Reading an Antibody Interface on a DUF3467 Domain, Edit by Edit

The target is a DUF3467 domain-containing protein from Sphingomonadaceae; the sequence used here may be one domain of it. The binder is an antibody Fv, a heavy chain (H:) paired with a light chain (L:). All structures and binding outcomes below are computed; none has been measured.

The site poses a mixed chemical problem. Target residues Ile49, Leu51, Phe53 and Pro54 offer greasy surface, but the arginines Arg19, Arg40 and Arg52 bring positive charge, Asp37 brings negative charge, and threonines, serines and exposed backbone ask for hydrogen bonds. A binder has to satisfy all of these at once.

Target sequence: MSADKPHERFSAQATFYLRNLDPEDLQAEAIAVHYQDPPRPSESGGTTISLRFPALIVAHYVAEGGAVAEKVARILNAHWDDE

Starting binder, heavy then light chain: VH: QVQLQESGPGLVKPSETLSLTCTVSGGSLTDRNYAWGWIRQPPGKGLEWIGSIYAVGSADYNPSLKSRVTISVDTSKNQFSLKMNSMTAADTAVYYCARLHLDLLPDGRYLARLYVDYWGQGTLVTVSS VL: QSALTQPPSVSGAPGQRVAISCTGSSANLGAGAAVHWYQQLPRTAPKLLIYGNSNRPSGVPDRFSGSQSGTSASLVITGLQPEDEADYFCQSVDVYNYAVVFGTGTKVTVL

Here is the predicted structure of the unmutated complex.
Amino acid sequence: MSADKPHERFSAQATFYLRNLDPEDLQAEAIAVHYQDPPRPSESGGTTISLRFPALIVAHYVAEGGAVAEKVARILNAHWDDE
Amino acid sequence: QVQLQESGPGLVKPSETLSLTCTVSGGSLTDRNYAWGWIRQPPGKGLEWIGSIYAVGSADYNPSLKSRVTISVDTSKNQFSLKMNSMTAADTAVYYCARLHLDLLPDGRYLARLYVDYWGQGTLVTVSS
Amino acid sequence: QSALTQPPSVSGAPGQRVAISCTGSSANLGAGAAVHWYQQLPRTAPKLLIYGNSNRPSGVPDRFSGSQSGTSASLVITGLQPEDEADYFCQSVDVYNYAVVFGTGTKVTVL
């Protein structure tokens, strides 16, 4: 993929963030919209990359939570820079 | 001193799900200075990165595999795992678990020089009827 | 696919110098991502040989050296020895896809 593709700040994926808070909670796995800042130049002439952080967790009772998260990520990516 | 050991089935039927586990000794999966990954090598061919998981709980995946791959962590057992759905004969390979060195910066960014400093011994997974 | 390109094979006699090229793109080496090198002996797991373009881990002989410029990198082996016969892979990161990218691999044959 070339450097011309716009950075996508938002992406849908599973997160184990809630399980990291309570490792014994087997229901802590969730679908989330993750946030990631774009790559930036480092002071030493290389590039820095942001970690991908879960920002919005889809509640377990939401039907088709993966599809919901994917649509939310697309909407946020399309409009993040709007006023 | 870190050691990585893959475990799981050596034979998987087409269309089924591969599940592999990597047990880590001599290091901790919660150490934020490292990422933990899966890499495969079809017999006689090159290396293909599958994905990596970070201490913060998120993962990055090879775009060509992302739709059928999940990496997860069990910190109580110091293990991380790979699930890969819809296996085909093209997925026959040696699968390695790996520790990746992460040059983490104070602001939650890392330098673009992620590299593997420890490899597991690898486990052959054959996809066959 | 953004695999890094390497020659399929190189060869040399004992004591000679061989070089292995690794060519990337604007998404990896050209975007300021570092290059790393791995040695894979027959029927074994790969082993880190060079990291951060030019650094040798402890235990790697100084006859192995790495360099990077623009979208290209090179691994040089001087004083080639029979035990250097192996497959060599470069590796970098695609900074836009956040993906680890390996080179196509080079078999070094010692004549």

Residues are numbered sequentially along each chain, not by an antibody scheme. Each design edits the template, meaning the best design so far, and replaces it only if predicted to bind better.

1. In CDR-H2, what do a large aromatic and a larger aliphatic side chain do in place of two small ones, in H:p.Ser58Tyr + H:p.Ala59Ile? Prediction: the pair is predicted to impair binding, so the template stays as it was. H:Ser58 rests against target Arg52 and hydrogen-bonds to its backbone. H:Tyr58 reaches more of the target, touching Gln13, His34 and Arg52 and hydrogen-bonding to Arg52. H:Ile59 keeps the backbone hydrogen bond to target Gln13 that H:Ala59 makes. Away from the edits, H:Gly108 loses its backbone pairing with target Leu51, and L:Val95 loses contact with Ile49. Perhaps the added bulk disturbs the fit there; the edits are not separated.

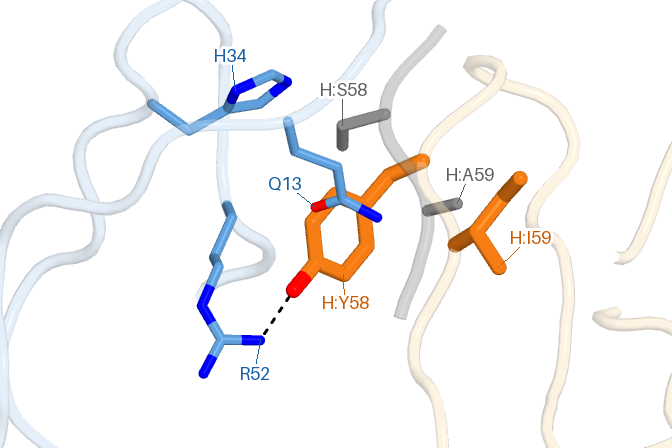
Close-up of H:p.Ser58Tyr + H:p.Ala59Ile, with the old side chains in gray, the new ones in orange and target residues Gln13, His34 and Arg52 in blue. The close-ups each come from a single predicted structure, whose polar contacts are dashed; the text follows the consensus of the predictions, so the two can differ.

2. In CDR-L3, what if an aromatic side chain gives way to an acid, in L:p.Tyr98Glu? Prediction: this single edit is predicted to improve binding, and it enters the template. L:Tyr98 hydrogen-bonds to target His7 and lies against His7, Gln36 and Ile49. L:Glu98 gives up that aromatic contact, hydrogen-bonds to target Gln36 and forms a salt bridge with Arg52. The likely reason is charge: an acid suits a neighboring arginine in a way that a neutral tyrosine cannot.

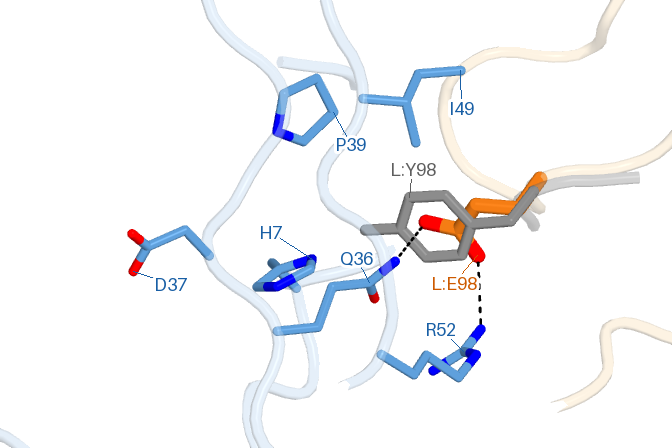
Close-up of L:p.Tyr98Glu with target residues His7, Gln36, Asp37, Pro39, Ile49 and Arg52.

3. What do two larger side chains do, one in CDR-H2 and one in CDR-L3, in H:p.Val56Tyr + L:p.Val93Leu? Prediction: together they are predicted to improve binding, and both are carried forward. H:Val56 meets only target Leu51, whereas H:Tyr56 covers Leu51, Arg52, Phe53 and Pro54 and hydrogen-bonds to the backbone of Arg52. L:Val93 only grazes target Ile49; L:Leu93 makes firm contact with it. H:Ser58 also turns from Arg52 to hydrogen bonds with target Thr15 and His34. Broader nonpolar contact is a plausible cause, though the pair cannot show which edit matters more.

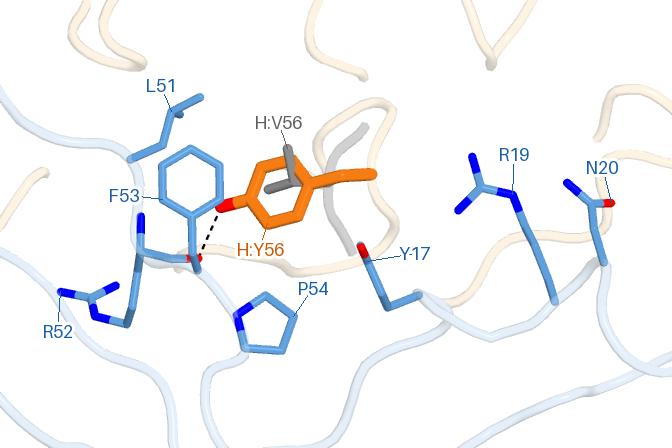
Close-up of H:p.Val56Tyr with target residues Tyr17, Arg19, Asn20, Leu51, Arg52, Phe53 and Pro54.

4. What if CDR-H2 swaps its new aromatic for a small polar residue while CDR-H3 sheds a hydroxyl, in H:p.Tyr56Asn + H:p.Tyr110Phe? Prediction: the combination is predicted to impair binding, and the template is unchanged. H:Asn56 keeps the hydrogen bond to the backbone of target Arg52 but loses the contact H:Tyr56 has with Leu51, Arg52, Phe53 and Pro54. H:Phe110 retains the listed contacts of H:Tyr110 with target Ile49 and Leu51. H:Ser58 returns to Arg52, leaving Thr15 and His34. Asparagine is probably too small and polar for this greasy patch, but the edits were made together.

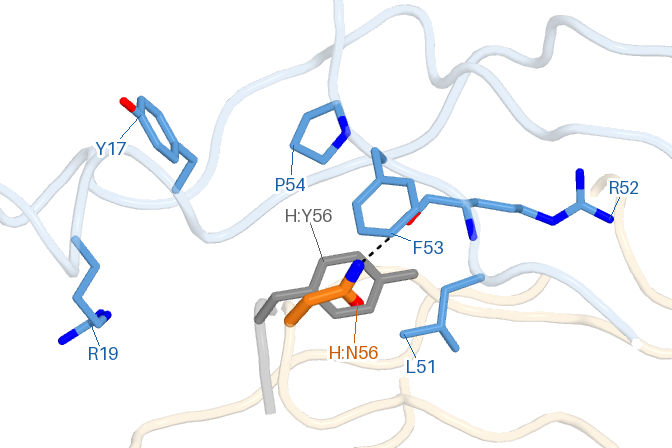
Close-up of H:p.Tyr56Asn with target residues Tyr17, Arg19, Leu51, Arg52, Phe53 and Pro54.

5. What if H:56 keeps its ring but drops the hydroxyl, while CDR-H3 and CDR-L1 also change, in H:p.Tyr56Phe + H:p.Leu111Ile + L:p.Ala34Gly? Prediction: the trio is predicted to improve binding, and all three edits join the template. H:Phe56 loses the hydrogen bond to the backbone of target Arg52 yet still covers Leu51, Arg52, Phe53 and Pro54. H:Leu111 merely grazes the target; H:Ile111 pairs backbone to backbone with Ile49 and meets Leu51. Position L:34 has no steady target contact either way. The binder also settles differently, with new salt bridges from H:Asp107 to target Arg40 and from H:Arg109 to Asp37. Those charge pairs may help, but the gain cannot be assigned to one edit.

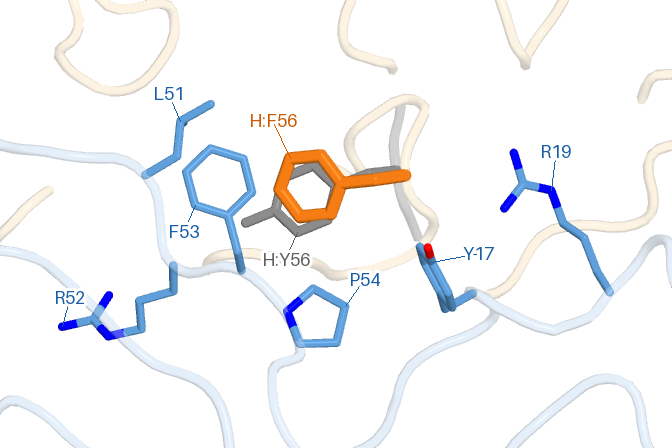
Close-up of H:p.Tyr56Phe with target residues Tyr17, Arg19, Leu51, Arg52, Phe53 and Pro54.

6. Can a large aromatic in CDR-H3 find something to hold where there was no side chain, in H:p.Gly108Tyr? Prediction: this edit is predicted to leave binding about the same, and it is not adopted. H:Gly108 only skims target Phe53, and so does H:Tyr108. The one listed difference lies in CDR-H2, where H:Gly57 loses its backbone hydrogen bond to target Thr15. The new ring probably adds little because it finds no real partner on the target.

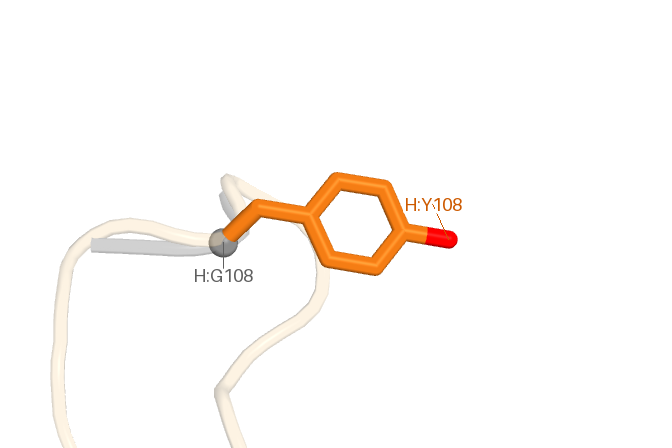
Close-up of H:p.Gly108Tyr, where no target residue is close enough to be drawn.

7. At H:56 in CDR-H2, can a branched aliphatic side chain stand in for the aromatic ring, in H:p.Phe56Leu? Prediction: this lone edit is predicted to impair binding by a large margin, and the template keeps phenylalanine. H:Phe56 spans target Leu51, Arg52, Phe53 and Pro54; H:Leu56 holds only Phe53, plus a backbone hydrogen bond to Thr15. Nearby, H:Ala55 and H:Gly57 lose backbone hydrogen bonds to target Arg19, Thr15 and Phe16. New contacts from H:Ser58, H:Leu102 and H:Ile111 evidently do not compensate. Leucine is greasy too, so the missing breadth of the ring is the likelier problem.

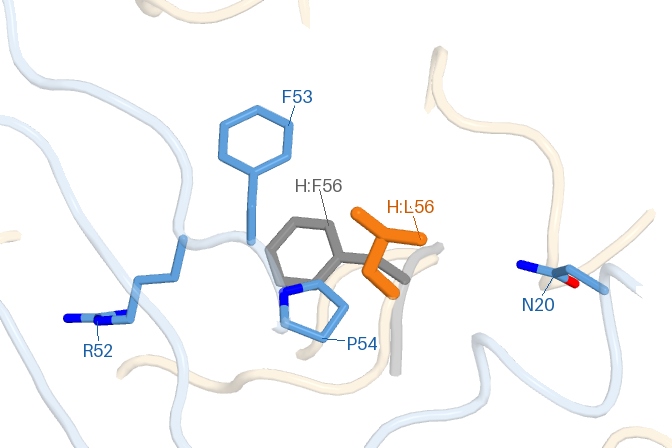
Close-up of H:p.Phe56Leu, the old binder laid onto the new pose, with target residues Asn20, Arg52, Phe53 and Pro54.

8. What follows when CDR-H2 takes two beta-branched residues and CDR-H3 loses a hydroxyl, in H:p.Phe56Ile + H:p.Ala59Thr + H:p.Tyr110Phe? Prediction: the trio is predicted to impair binding severely, and none of it is kept. H:Ile56 meets target Leu51 and Phe53 but no longer Arg52 or Pro54. The backbone hydrogen bond at H:59 moves from target Gln13 to Arg52. H:Tyr110 hydrogen-bonds to the backbone of Pro38 and touches Asp37, Arg40, Thr48, Ile49 and Ser50; H:Phe110 lacks that bond and sits on Ile49 and Leu51 instead. The whole binder shifts. Loss of the ring at H:56 may contribute, but the three effects are entangled.

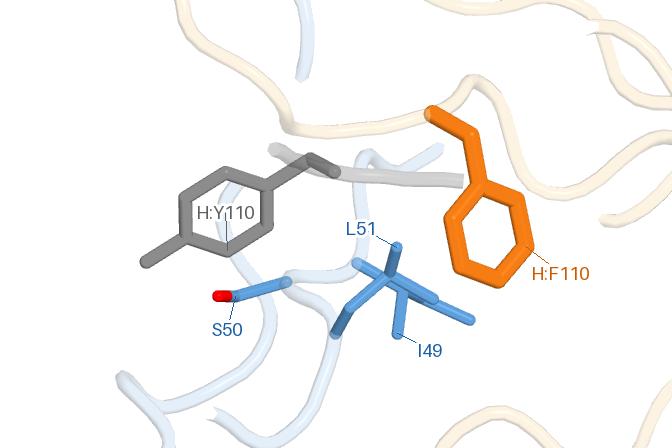
Close-up of H:p.Tyr110Phe, the old binder laid onto the new pose, with target residues Ile49, Ser50 and Leu51.

9. What if the light chain's acid reverts to tyrosine alongside edits in CDR-H3 and CDR-L1, in H:p.Ile111Met + L:p.Ala31Gly + L:p.Glu98Tyr? Prediction: the set is predicted to impair binding, and the template stands. L:Tyr98 recovers its contacts with target His7, Gln36 and Ile49, and adds Pro39, but the salt bridge to Arg52 is gone. H:Met111 loses the backbone pairing with Ile49 and the contact with Leu51, touching Ser42 instead. L:Gly31 keeps a backbone hydrogen bond to Thr47 but not the one to Ser42. Losing the acid opposite an arginine is a reasonable partial explanation, though the binder also shifts.

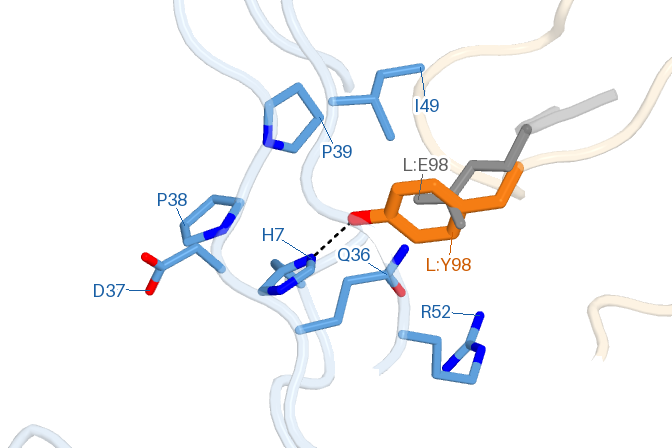
Close-up of L:p.Glu98Tyr with target residues His7, Gln36, Asp37, Pro38, Pro39, Ile49 and Arg52.

10. How does the interface respond to a smaller, more polar ring in CDR-H2 and a missing side chain in CDR-H3, in H:p.Tyr54His + H:p.Leu105Gly? Prediction: the pair is predicted to impair binding strongly, so neither edit is retained. H:His54 still meets target Leu51, as H:Tyr54 does, and gains a hydrogen bond to the backbone of Arg52. H:Leu105 only brushes Arg40 and Thr48, and H:Gly105 touches nothing steadily. H:Phe56 loses contact with Arg52, and backbone hydrogen bonds to Arg19 and Phe16 disappear. These modest local changes do not fully explain so large a drop.

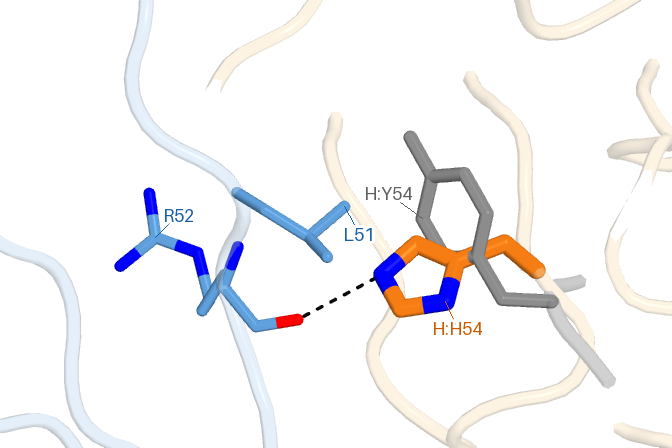
Close-up of H:p.Tyr54His with target residues Leu51 and Arg52.

11. In CDR-H3, can histidine replace an arginine that sits among charges of both signs, in H:p.Arg109His? Prediction: this single edit is predicted to impair binding, and arginine remains in the template. H:Arg109 forms a salt bridge with target Asp37, touches Phe53 and makes backbone hydrogen bonds to Ser50 and Leu51, despite lying near the like-charged Arg40. H:His109 instead hydrogen-bonds to Arg40 and rests against Arg40, Thr48, Ile49 and Ser50. The lost charge pair with Asp37 is the likeliest cost.

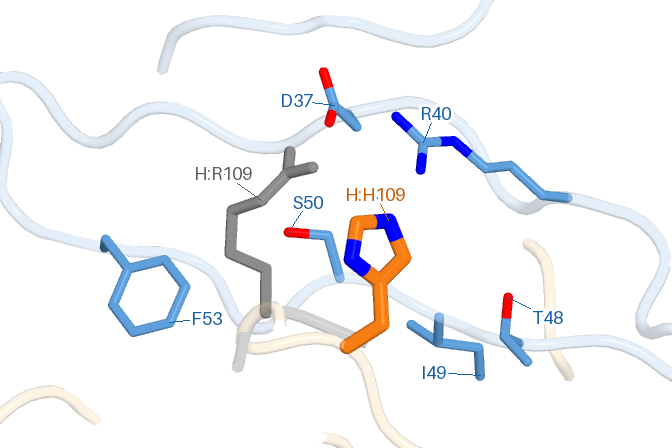
Close-up of H:p.Arg109His with target residues Asp37, Arg40, Thr48, Ile49, Ser50 and Phe53.

12. In CDR-L3, does a longer, more flexible nonpolar side chain serve as well as leucine, in L:p.Leu93Met? Prediction: this edit alone is predicted to impair binding by a wide margin, and leucine stays. Both L:Leu93 and L:Met93 lie against target Ile49, so the local contact does not explain the result. The binder as a whole moves, however: H:Phe56 loses Arg52 and Phe53, and H:Ala55 loses its backbone hydrogen bond to Arg19. Methionine's different shape may favor that altered placement.

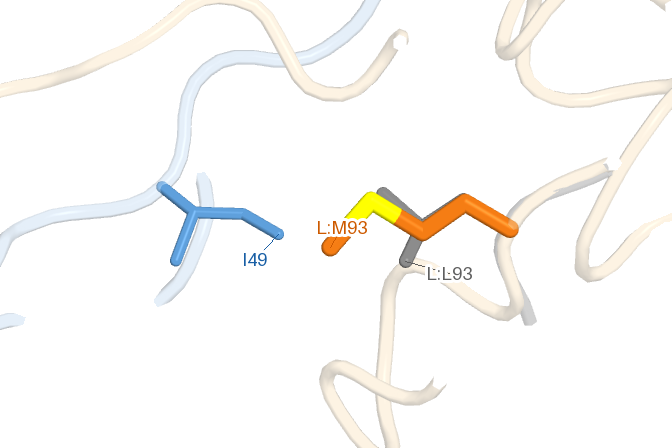
Close-up of L:p.Leu93Met, the old binder laid onto the new pose, with target residue Ile49.

13. What happens when leucine at H:56 in CDR-H2 is paired with methionine in CDR-H3, in H:p.Phe56Leu + H:p.Ile111Met? Prediction: the double edit is predicted to impair binding greatly, and the template is untouched. H:Leu56 again reaches only target Phe53. H:Met111 trades the backbone pairing with Ile49 and the contact with Leu51 for Ser42 and Thr48. The backbone hydrogen bonds of H:Ala55 and H:Gly57 are lost as the binder shifts. The smaller reach of leucine fits its poor showing alone; what methionine adds is not isolated.

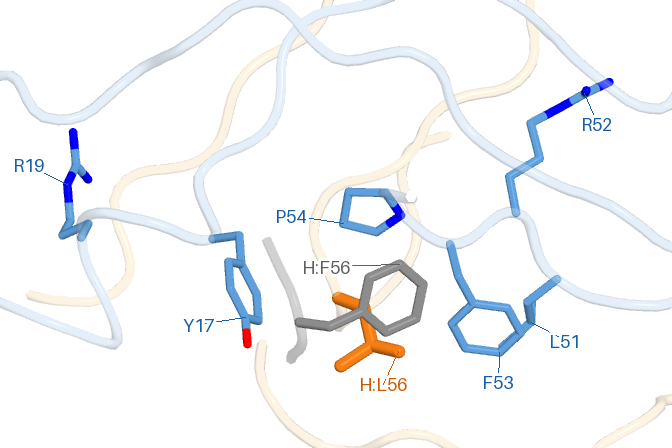
Close-up of H:p.Phe56Leu with target residues Tyr17, Arg19, Leu51, Arg52, Phe53 and Pro54.

14. Within CDR-H2, what do valine and threonine do in H:p.Phe56Val + H:p.Ala59Thr? Prediction: together they are predicted to impair binding, and the template holds. H:Val56 touches only target Phe53, leaving Leu51, Arg52 and Pro54. H:Thr59 keeps the backbone hydrogen bond to Gln13 and adds one to Arg52. H:Ser58 gives up Thr15 and His34 for the backbone of Arg52. Valine is probably too small to cover the patch, although the threonine's share is unknown.

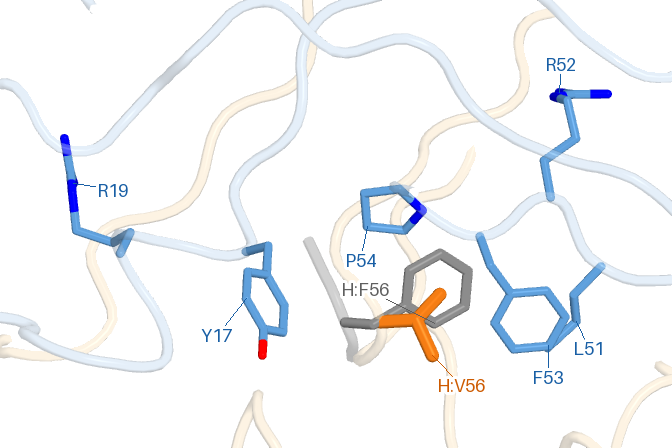
Close-up of H:p.Phe56Val with target residues Tyr17, Arg19, Leu51, Arg52, Phe53 and Pro54.

15. Do edits at the fringe of the interface matter, one in CDR-H1 and one in CDR-H3, in H:p.Thr30Val + H:p.Leu102Arg? Prediction: the pair is predicted to impair binding markedly, and it is set aside. H:Thr30 grazes target Arg19 and Asn20, and H:Val30 reaches neither. H:Leu102 and H:Arg102 both come only lightly near Leu51. Yet the binder shifts, and H:Phe56 loses Leu51 and Arg52. An added positive charge suits greasy Leu51 poorly, which may contribute, but the direct contacts leave most of the drop unexplained.

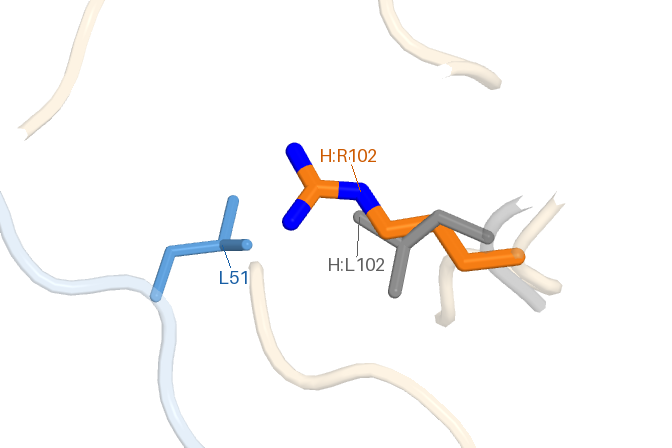
Close-up of H:p.Leu102Arg, the old binder laid onto the new pose, with target residue Leu51.

The overall best is therefore the template set in design 5. It carries H:Phe56, H:Ile111, L:Gly34, L:Leu93 and L:Glu98, and is predicted to bind far better than the starting binder.

Final binder, heavy then light chain: VH: QVQLQESGPGLVKPSETLSLTCTVSGGSLTDRNYAWGWIRQPPGKGLEWIGSIYAFGSADYNPSLKSRVTISVDTSKNQFSLKMNSMTAADTAVYYCARLHLDLLPDGRYIARLYVDYWGQGTLVTVSS VL: QSALTQPPSVSGAPGQRVAISCTGSSANLGAGAGVHWYQQLPRTAPKLLIYGNSNRPSGVPDRFSGSQSGTSASLVITGLQPEDEADYFCQSLDVYNEAVVFGTGTKVTVL

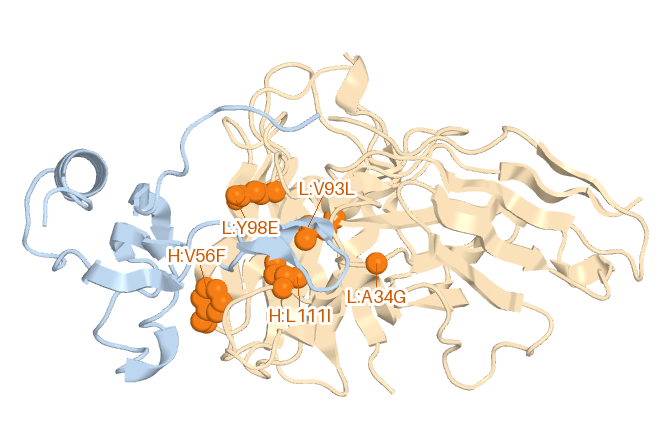
The whole final complex, target pale blue and binder pale orange, with the side chains that differ from the start as orange spheres.

What this target wants from a binder

The predictions favor a broad aromatic at H:56, lying over target Leu51, Arg52, Phe53 and Pro54. Leucine fails there on its own, and asparagine, isoleucine and valine fare poorly in combinations. Phenylalanine sits in the best design, but its edge over tyrosine is not isolated.

Charge should match its neighbor. An acid at L:98 suits target Arg52, and arginine at H:109 suits Asp37; each is supported by a single edit. H:Asp60 and H:Asp107 also form salt bridges, with Arg52 and Arg40, but were never tested.

At L:93 the predictions favor leucine over methionine, although both touch Ile49. Isoleucine at H:111 pairs with the backbone of Ile49, and methionine loses that pairing, but only in mixed designs. Small residues at H:58 and H:59 look safer than bulky ones, again without separate tests. Tyrosine at H:110 uses its side chain to bond to the backbone of Pro38, yet its replacement was never tried alone.

What to avoid is trading the ring at H:56 for a smaller side chain, removing a matched charge, or assuming that a preserved local contact means a preserved binding pose. Bulk at H:108, which finds no partner, is predicted to gain nothing.